The target is lipoate--protein ligase from a Desulfurococcaceae archaeon, possibly just one domain of it.

Target sequence: MSYSVHVEVKEEKVFSVYLEVDESCRVTKLVISGDFFAFPPELLDEAESRASGQALEGVTELVGGYLEKVALVGVSRARALEVLRRAVEEGLRRCRGG

Starting minibinder sequence: NRFSVFELYKEIEDPEIVREFIRSLVENVRRNSEVHPDENYYIELADPSQIDEVKRELEENGFEVLDVYEEDGLYVIEVRRRRSQ

Here is the predicted structure of the unmutated complex.
Amino acid sequence: MSYSVHVEVKEEKVFSVYLEVDESCRVTKLVISGDFFAFPPELLDEAESRASGQALEGVTELVGGYLEKVALVGVSRARALEVLRRAVEEGLRRCRGG
Amino acid sequence: NRFSVFELYKEIEDPEIVREFIRSLVENVRRNSEVHPDENYYIELADPSQIDEVKRELEENGFEVLDVYEEDGLYVIEVRRRRSQ
Repeated sequence: MSYSVHVEVKEEKVFSVYLEVDESCRVTKLVISGDFFAFPPELLDEAESRASGQALEGVTELVGGYLEKVALVGVSRARALEVLRRAVEEGLRRCRGG
Repeated sequence: NRFSVFELYKEIEDPEIVREFIRSLVENVRRNSEVHPDENYYIELADPSQIDEVKRELEENGFEVLDVYEEDGLYVIEVRRRRSQ
């Protein structure tokens, strides 16, 4: 018995990171969103859950570890890690700048 | 926001693989709704045989199906995040 599987991505998919950070520069909410495919998708849920309550300085490494493990379709791992890094750096700038 | 699923073209069409793509798609809709909870979301499918499963998964994940229609050769499922009472 045989099956046919073909995945076609006509345009690069959107990969976004949304952050809410408290006055102590700790993450209260992190959402990974977009229209890419992730396998298993539960790893993204776990990354988001583990990021909650963390000091922002440690989030790139923590969540980045999950992005290294998940299989991504529609966005390169390098692009996903870059988006994460930029989101965290922007958050840190706001925590330090007043 | 529109989410598109393209027909699988590989030599093997494994039901478990199809289910994983549907799960990933539904999770993406849920994740986007965490950021934009008041928006309608549109799921575009090329394969109409997937409509019932995608609808069911979205409903099980807290979405209300508003409409299912055909547009530009694709099947579109329109949903919104279900409001609690």

All structures and binding outcomes here are predictions, with no experimental measurements behind them.

## Design 1: L25M

Problem: Is L25M likely to make the starting binder stickier toward the target?

Solution: No, binding is likely unchanged. Leu25, on the binder's first helix, only grazes the target's Phe37, and methionine does the same. The binder's Leu8 picks up contact with that ring, to no evident benefit. The starting design remains the current lead.

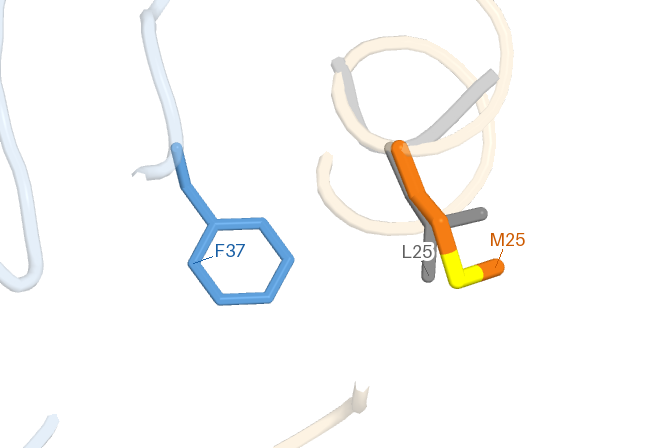
L25M near the target's Phe37, with the old side chain gray, the new one orange and target residues blue. In every panel, a dashed line is a polar contact in that particular model; some don't hold up in repeat predictions, and the text doesn't count them.

## Design 2: R31W

Problem: Predict the outcome of R31W on complex formation with the target.

Solution: Complex formation is predicted to be strongly disfavoured. The binder's helical Arg31 lies against the target's Ile32, Ser33 and Leu44, hydrogen-bonds to the Pro41 backbone, and forms salt bridges with Asp45 and Glu48. With tryptophan, no reliable binding arrangement emerges. A rigid, neutral ring probably cannot replace a flexible, positive side chain beside these acids. Arg31 stays.

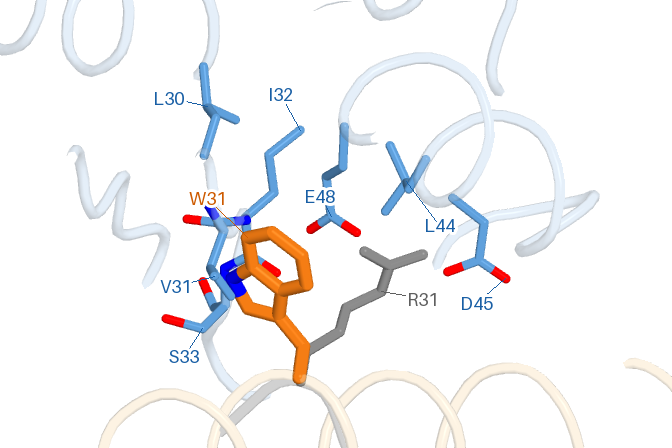
R31W laid onto the earlier pose, near the target's Ile32, Ser33, Leu44, Asp45 and Glu48.

## Design 3: E27R and V35I

Problem: Sort the combination of E27R and V35I into one of three predicted bins: stronger binder, weaker binder, or no change.

Solution: A much stronger binder is predicted. On the binder's helix, Glu27 touches the target's Pro41 but puts a negative charge near Asp45. Arg27 keeps the Pro41 contact, reaches Leu44, hydrogen-bonds to the Ile32 backbone, and pairs with Asp45 and Glu48. Further along, Ile35 meets the target's Tyr18 and Val31, as valine does.

The binder shifts: its Asn28 gains contacts with the target's Ser33, Gly34 and Phe36, while its Ser24 leaves Phe39 and its Arg31 leaves Ile32 and Ser33. Turning repulsion into attraction plausibly helps, but this design cannot divide the credit between the replacements. Both enter the current lead.

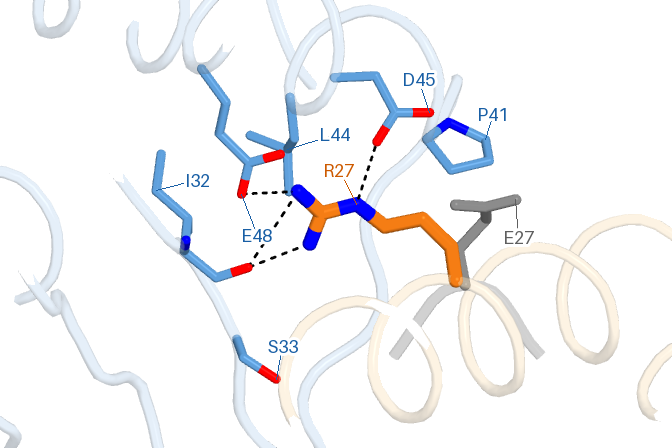
E27R among the target's Ile32, Pro41, Leu44, Asp45 and Glu48.

## Design 4: F21V

Problem: Suppose someone swaps in F21V. Would that be an upgrade for binding?

Solution: No, it is predicted to be more of a wash. Phe21 on the binder's helix rests against the target's Phe37 and Phe39, and valine still reaches both. A smaller nonpolar group apparently suffices to hold these rings. The current lead keeps Phe21.

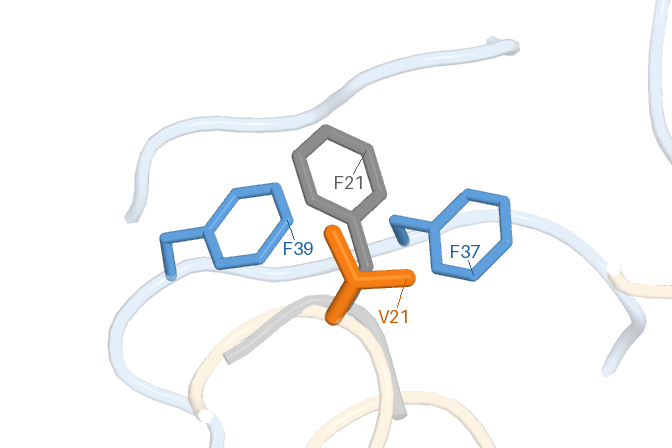
F21V beside the target's Phe37 and Phe39.

## Design 5: S24Y

Problem: Is S24Y likely to make the binder stickier toward the target?

Solution: No, it is likely far less sticky. The binder's helical Ser24 sits against the target's Phe37 and hydrogen-bonds to the backbone of Ala38. The tyrosine variant has no dependable placement on the target. A large ring probably cannot fit where the helix approaches the target's backbone so closely. Ser24 is retained.

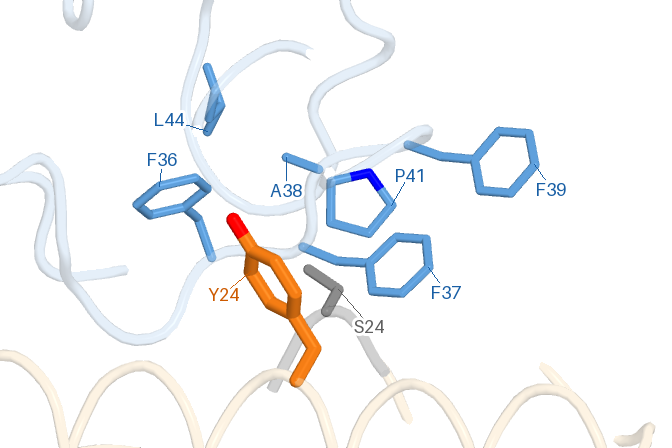
S24Y with the target's Phe36, Phe37, Ala38, Phe39 and Pro41.

## Design 6: F21Y

Problem: Predict the outcome of F21Y on complex formation with the target.

Solution: Complex formation is predicted to be favoured. Like phenylalanine, the binder's Tyr21 lies against the target's Phe37 and Phe39. Elsewhere, the binder's Phe3 gains contact with the target's Val14, and its Glu7 forms a salt bridge with Lys13. The added hydroxyl has no evident partner, so the benefit may be indirect. Tyr21 joins the current lead.

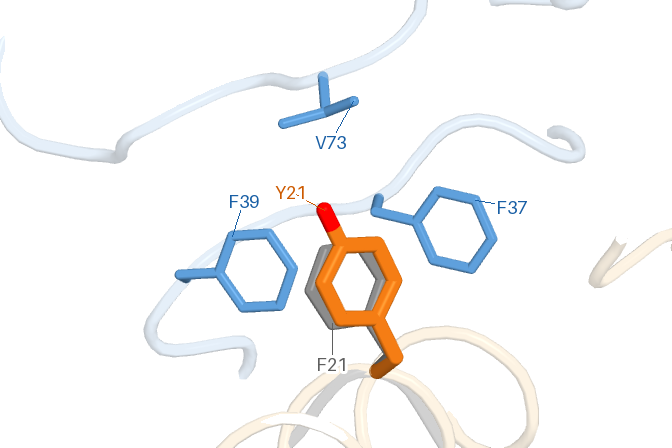
F21Y near the target's Phe37, Phe39 and Val73.

## Design 7: F6I

Problem: Which predicted bin does F6I belong in: stronger binder, weaker binder, or no change?

Solution: A weaker binder is predicted. Phe6, on the binder's first strand, covers the target's Gly34 and Asp35, whereas isoleucine finds no lasting contact. The binder's Phe3 also loses the target's Val14, and its Leu25 loses Phe37. A broad, flat ring may suit the exposed backbone around a glycine better than a shorter, branched chain. Phe6 stays.

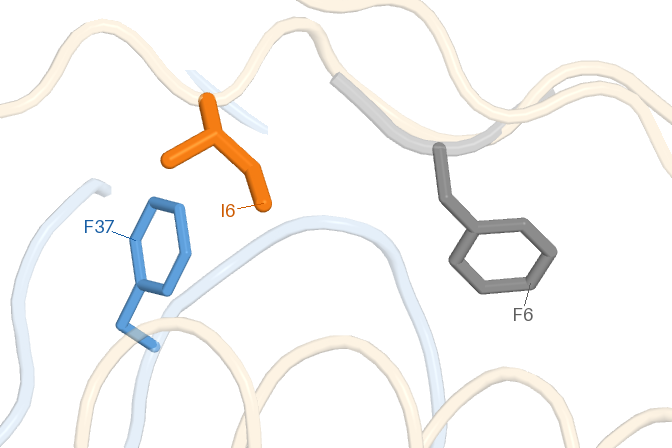
F6I near the target's Phe37, with the old binder laid onto the new pose.

## Design 8: R30Y

Problem: Suppose R30Y is swapped in. Would binding get an upgrade?

Solution: No, a downgrade is predicted. Arg30 on the binder's helix forms a salt bridge with the target's Asp45. Tyrosine makes no consistent contact, and the binder's Asn28 stops nestling against the target's Phe36. Losing a positive charge beside this acidic helix is the likely cost. The current lead keeps Arg30.

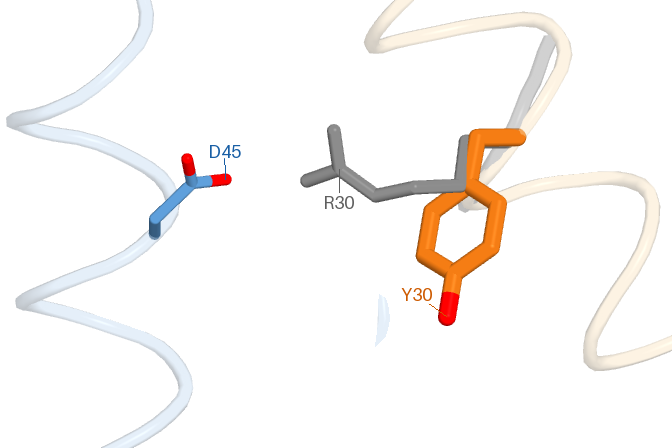
R30Y beside the target's Asp45.

## Design 9: I35V

Problem: Is I35V likely to make the binder stickier?

Solution: No, it is likely much less sticky. Either side chain at this position on the binder's helix touches the target's Tyr18 and Val31. With valine, however, the binder's Arg27 loses its hydrogen bond to the target's Ile32 and picks up Glu42, while its Phe6 leaves Gly34.

Isoleucine's extra carbon may help seat the whole helix. This reversal shows that Ile35 matters in the current lead, which keeps it, but leaves the separate contribution of Arg27 unknown.

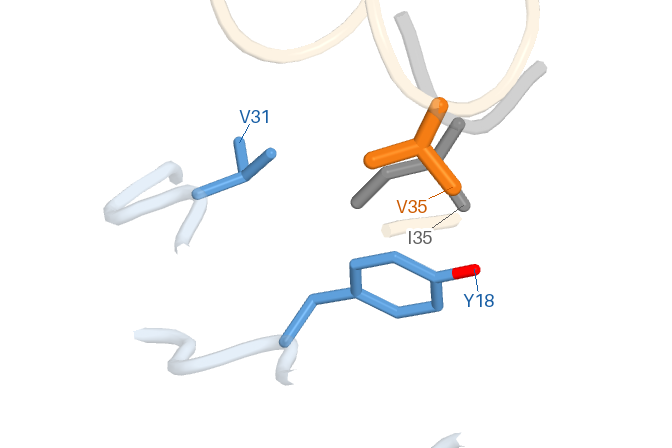
I35V against the target's Tyr18 and Val31.

## Design 10: N32M

Problem: Predict how N32M affects complex formation with the target.

Solution: Complex formation is predicted to be favoured. In the current lead, the binder's helical Asn32 only brushes the target's Val31 and Ser33. Methionine settles against Ser33, perhaps because its longer, flexible chain can follow the strand's surface. The binder's Glu7 gains a backbone hydrogen bond to the target's Asp35, although its Phe3 leaves Val14 and its Asn28 lies less snugly against Gly34. Met32 is carried forward.

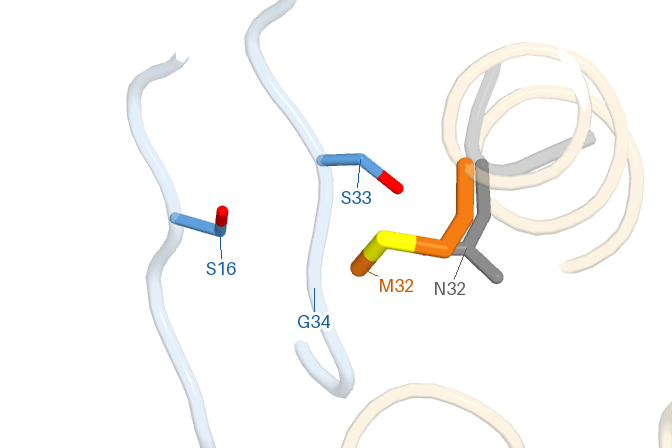
N32M near the target's Ser16, Ser33 and Gly34.

## Design 11: Y21S

Problem: Sort Y21S into a predicted bin: stronger binder, weaker binder, or no change.

Solution: A far weaker binder is predicted. The binder's Ser21 still touches the target's Phe37 and Phe39, but its Phe6 loses Gly34 and its Glu7 loses the hydrogen bond to Asp35, as its Phe3 moves onto those residues. Since valine is tolerated at position 21, size alone is an unlikely explanation. Serine probably offers the rings too little nonpolar surface. Tyr21 stays.

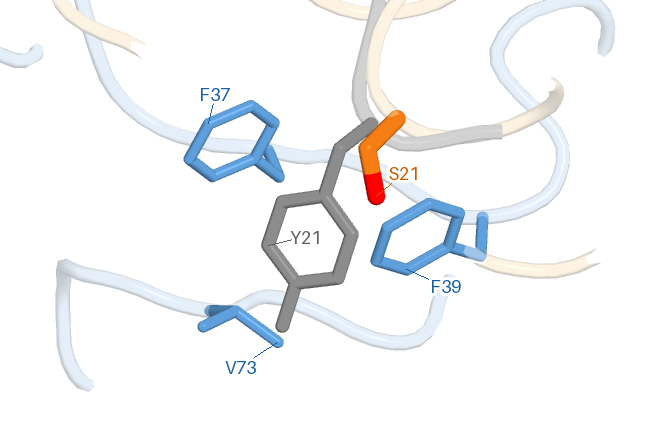
Y21S near the target's Phe37, Phe39 and Val73.

## Design 12: N28V

Problem: Suppose someone swaps in N28V. Would that be an upgrade for binding?

Solution: No, it is predicted to be a large downgrade. The binder's helical Asn28 touches the target's Phe36 and hydrogen-bonds to the backbone at Gly34 and Phe36, while its own backbone bonds to Ser33. With valine, the prediction settles on no convincing complex. Valine has no amide, so it probably leaves the target's polar backbone without a partner. Asn28 is retained.

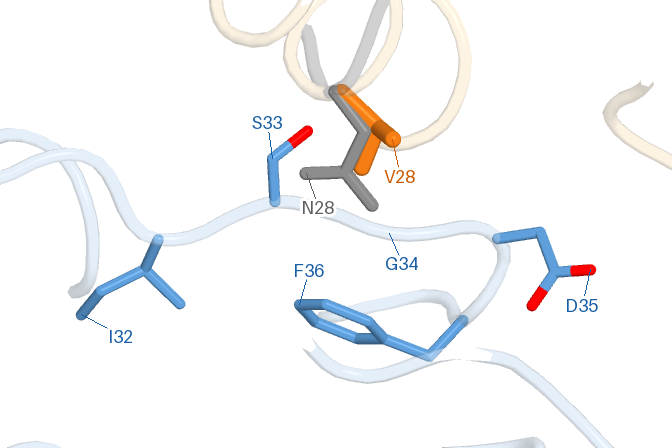
N28V alongside the target's Ser33, Gly34, Asp35 and Phe36.

## Design 13: E34W

Problem: Is E34W likely to make the binder stickier toward the target?

Solution: No, it is likely far less sticky. Glu34 on the binder's helix forms a salt bridge with the target's Lys29, which tryptophan trades for contact with Val31. The binder's Arg27 also leaves the target's Ile32, Leu44 and Glu48 and pairs with Glu42, while its Arg31 gains Leu44 and Asp45. The lost charge pair may help keep the helix aligned. Glu34 stays.

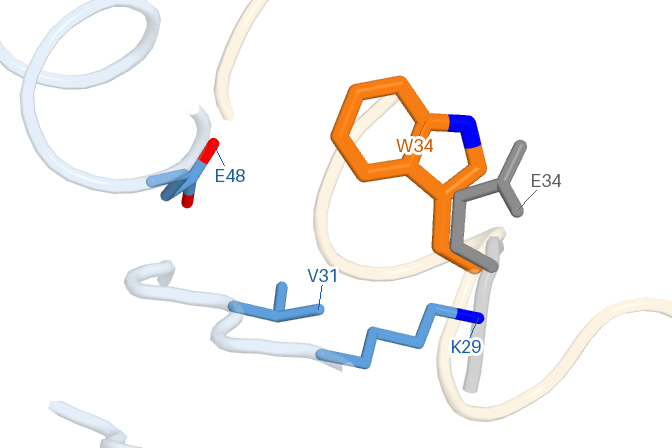
E34W near the target's Lys29, Val31 and Glu48.

## Design 14: E34V

Problem: Predict the outcome of E34V on complex formation with the target.

Solution: Complex formation is predicted to be strongly disfavoured. The binder's Val34 touches the target's Lys29 and Val31 but cannot form a salt bridge. The binder shifts, its Phe6 leaving the target's Gly34 and its Glu7 losing the bond to Asp35. Large and small nonpolar replacements both fare badly, which points to the missing charge. The current lead keeps Glu34.

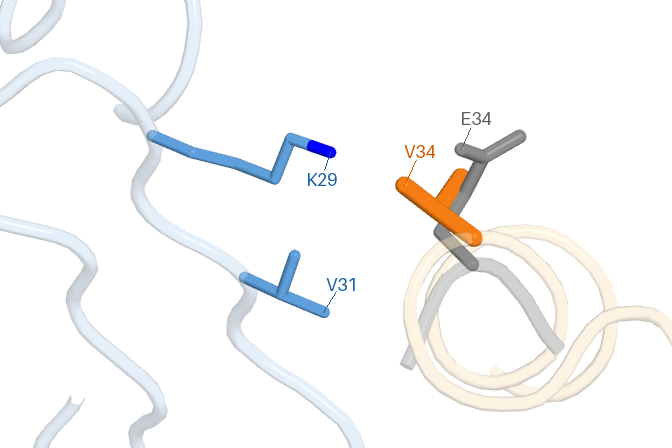
E34V beside the target's Lys29 and Val31.

## Design 15: S24L and R31Q

Problem: Which predicted bin fits S24L together with R31Q: stronger binder, weaker binder, or no change?

Solution: A much weaker binder is predicted. On the binder's helix, Leu24 touches the target's Phe37, Phe39 and Pro41 but gives up serine's hydrogen bond to Ala38. Gln31 keeps contact with the target's Val31 and adds Ser33, but loses arginine's bond to the Leu30 backbone and has only a hydrogen bond to Glu48 in place of the salt bridge. The binder's Phe6 and Glu7 lose contacts too. Either replacement, or both, could be responsible, and neither is kept.

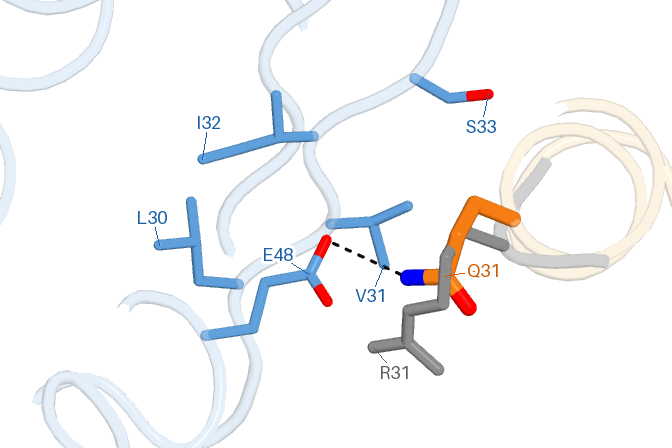
R31Q near the target's Leu30, Val31, Ser33 and Glu48.

## Design 16: E20D

Problem: Suppose E20D is swapped in. Would that be an upgrade for binding?

Solution: No, the prediction is more of a wash. The binder's helical Glu20 rests against the target's Phe39, and aspartate preserves both contact and charge. The exact length seems to matter little, and Glu20 stays.

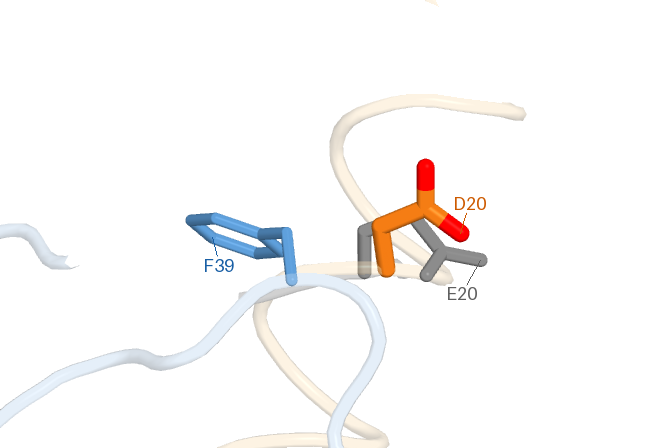
E20D beside the target's Phe39.

## What the predictions favour

The best design overall carries F21Y, E27R, N32M and V35I, and is predicted to bind far better than the starting binder.

Final sequence: NRFSVFELYKEIEDPEIVREYIRSLVRNVRRMSEIHPDENYYIELADPSQIDEVKRELEENGFEVLDVYEEDGLYVIEVRRRRSQ

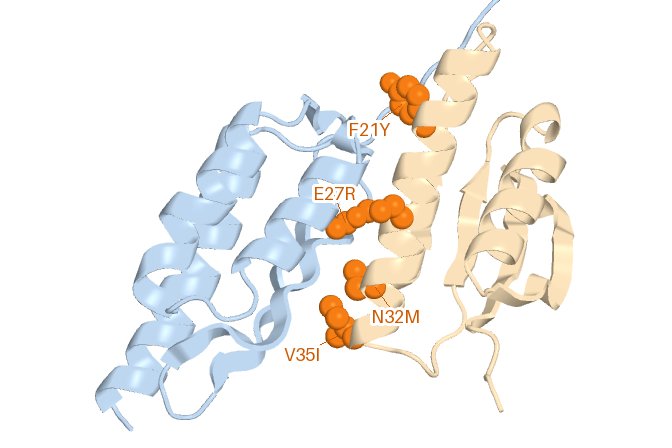
The final complex, with the target pale blue, the binder pale orange and side chains that differ from the start as orange spheres.

The predictions favour a binder helix with charges matched to the target: arginines at positions 27, 30 and 31 facing the target's Asp45 and Glu48, and Glu34 opposite its Lys29. Where the target's backbone is exposed, they favour the binder's compact hydrogen-bonding residues, Ser24 and Asn28.

Nonpolar surface is preferred around these polar contacts. The binder's Tyr21 suits the target's Phe37 and Phe39, its Met32 suits Ser33, and its Ile35 suits Tyr18 and Val31. From the binder's strand, Phe6 covers the target's Gly34 and Asp35. Binder positions 20 and 25 tolerate the conservative replacements tried.

The changes to avoid in the binder, by these predictions, are bulky rings at 24, 30 or 31, nonpolar replacements at 28 or 34, serine at 21, and smaller side chains at 6 or 35. Extra nonpolar contact is not expected to make up for a lost salt bridge or backbone hydrogen bond here.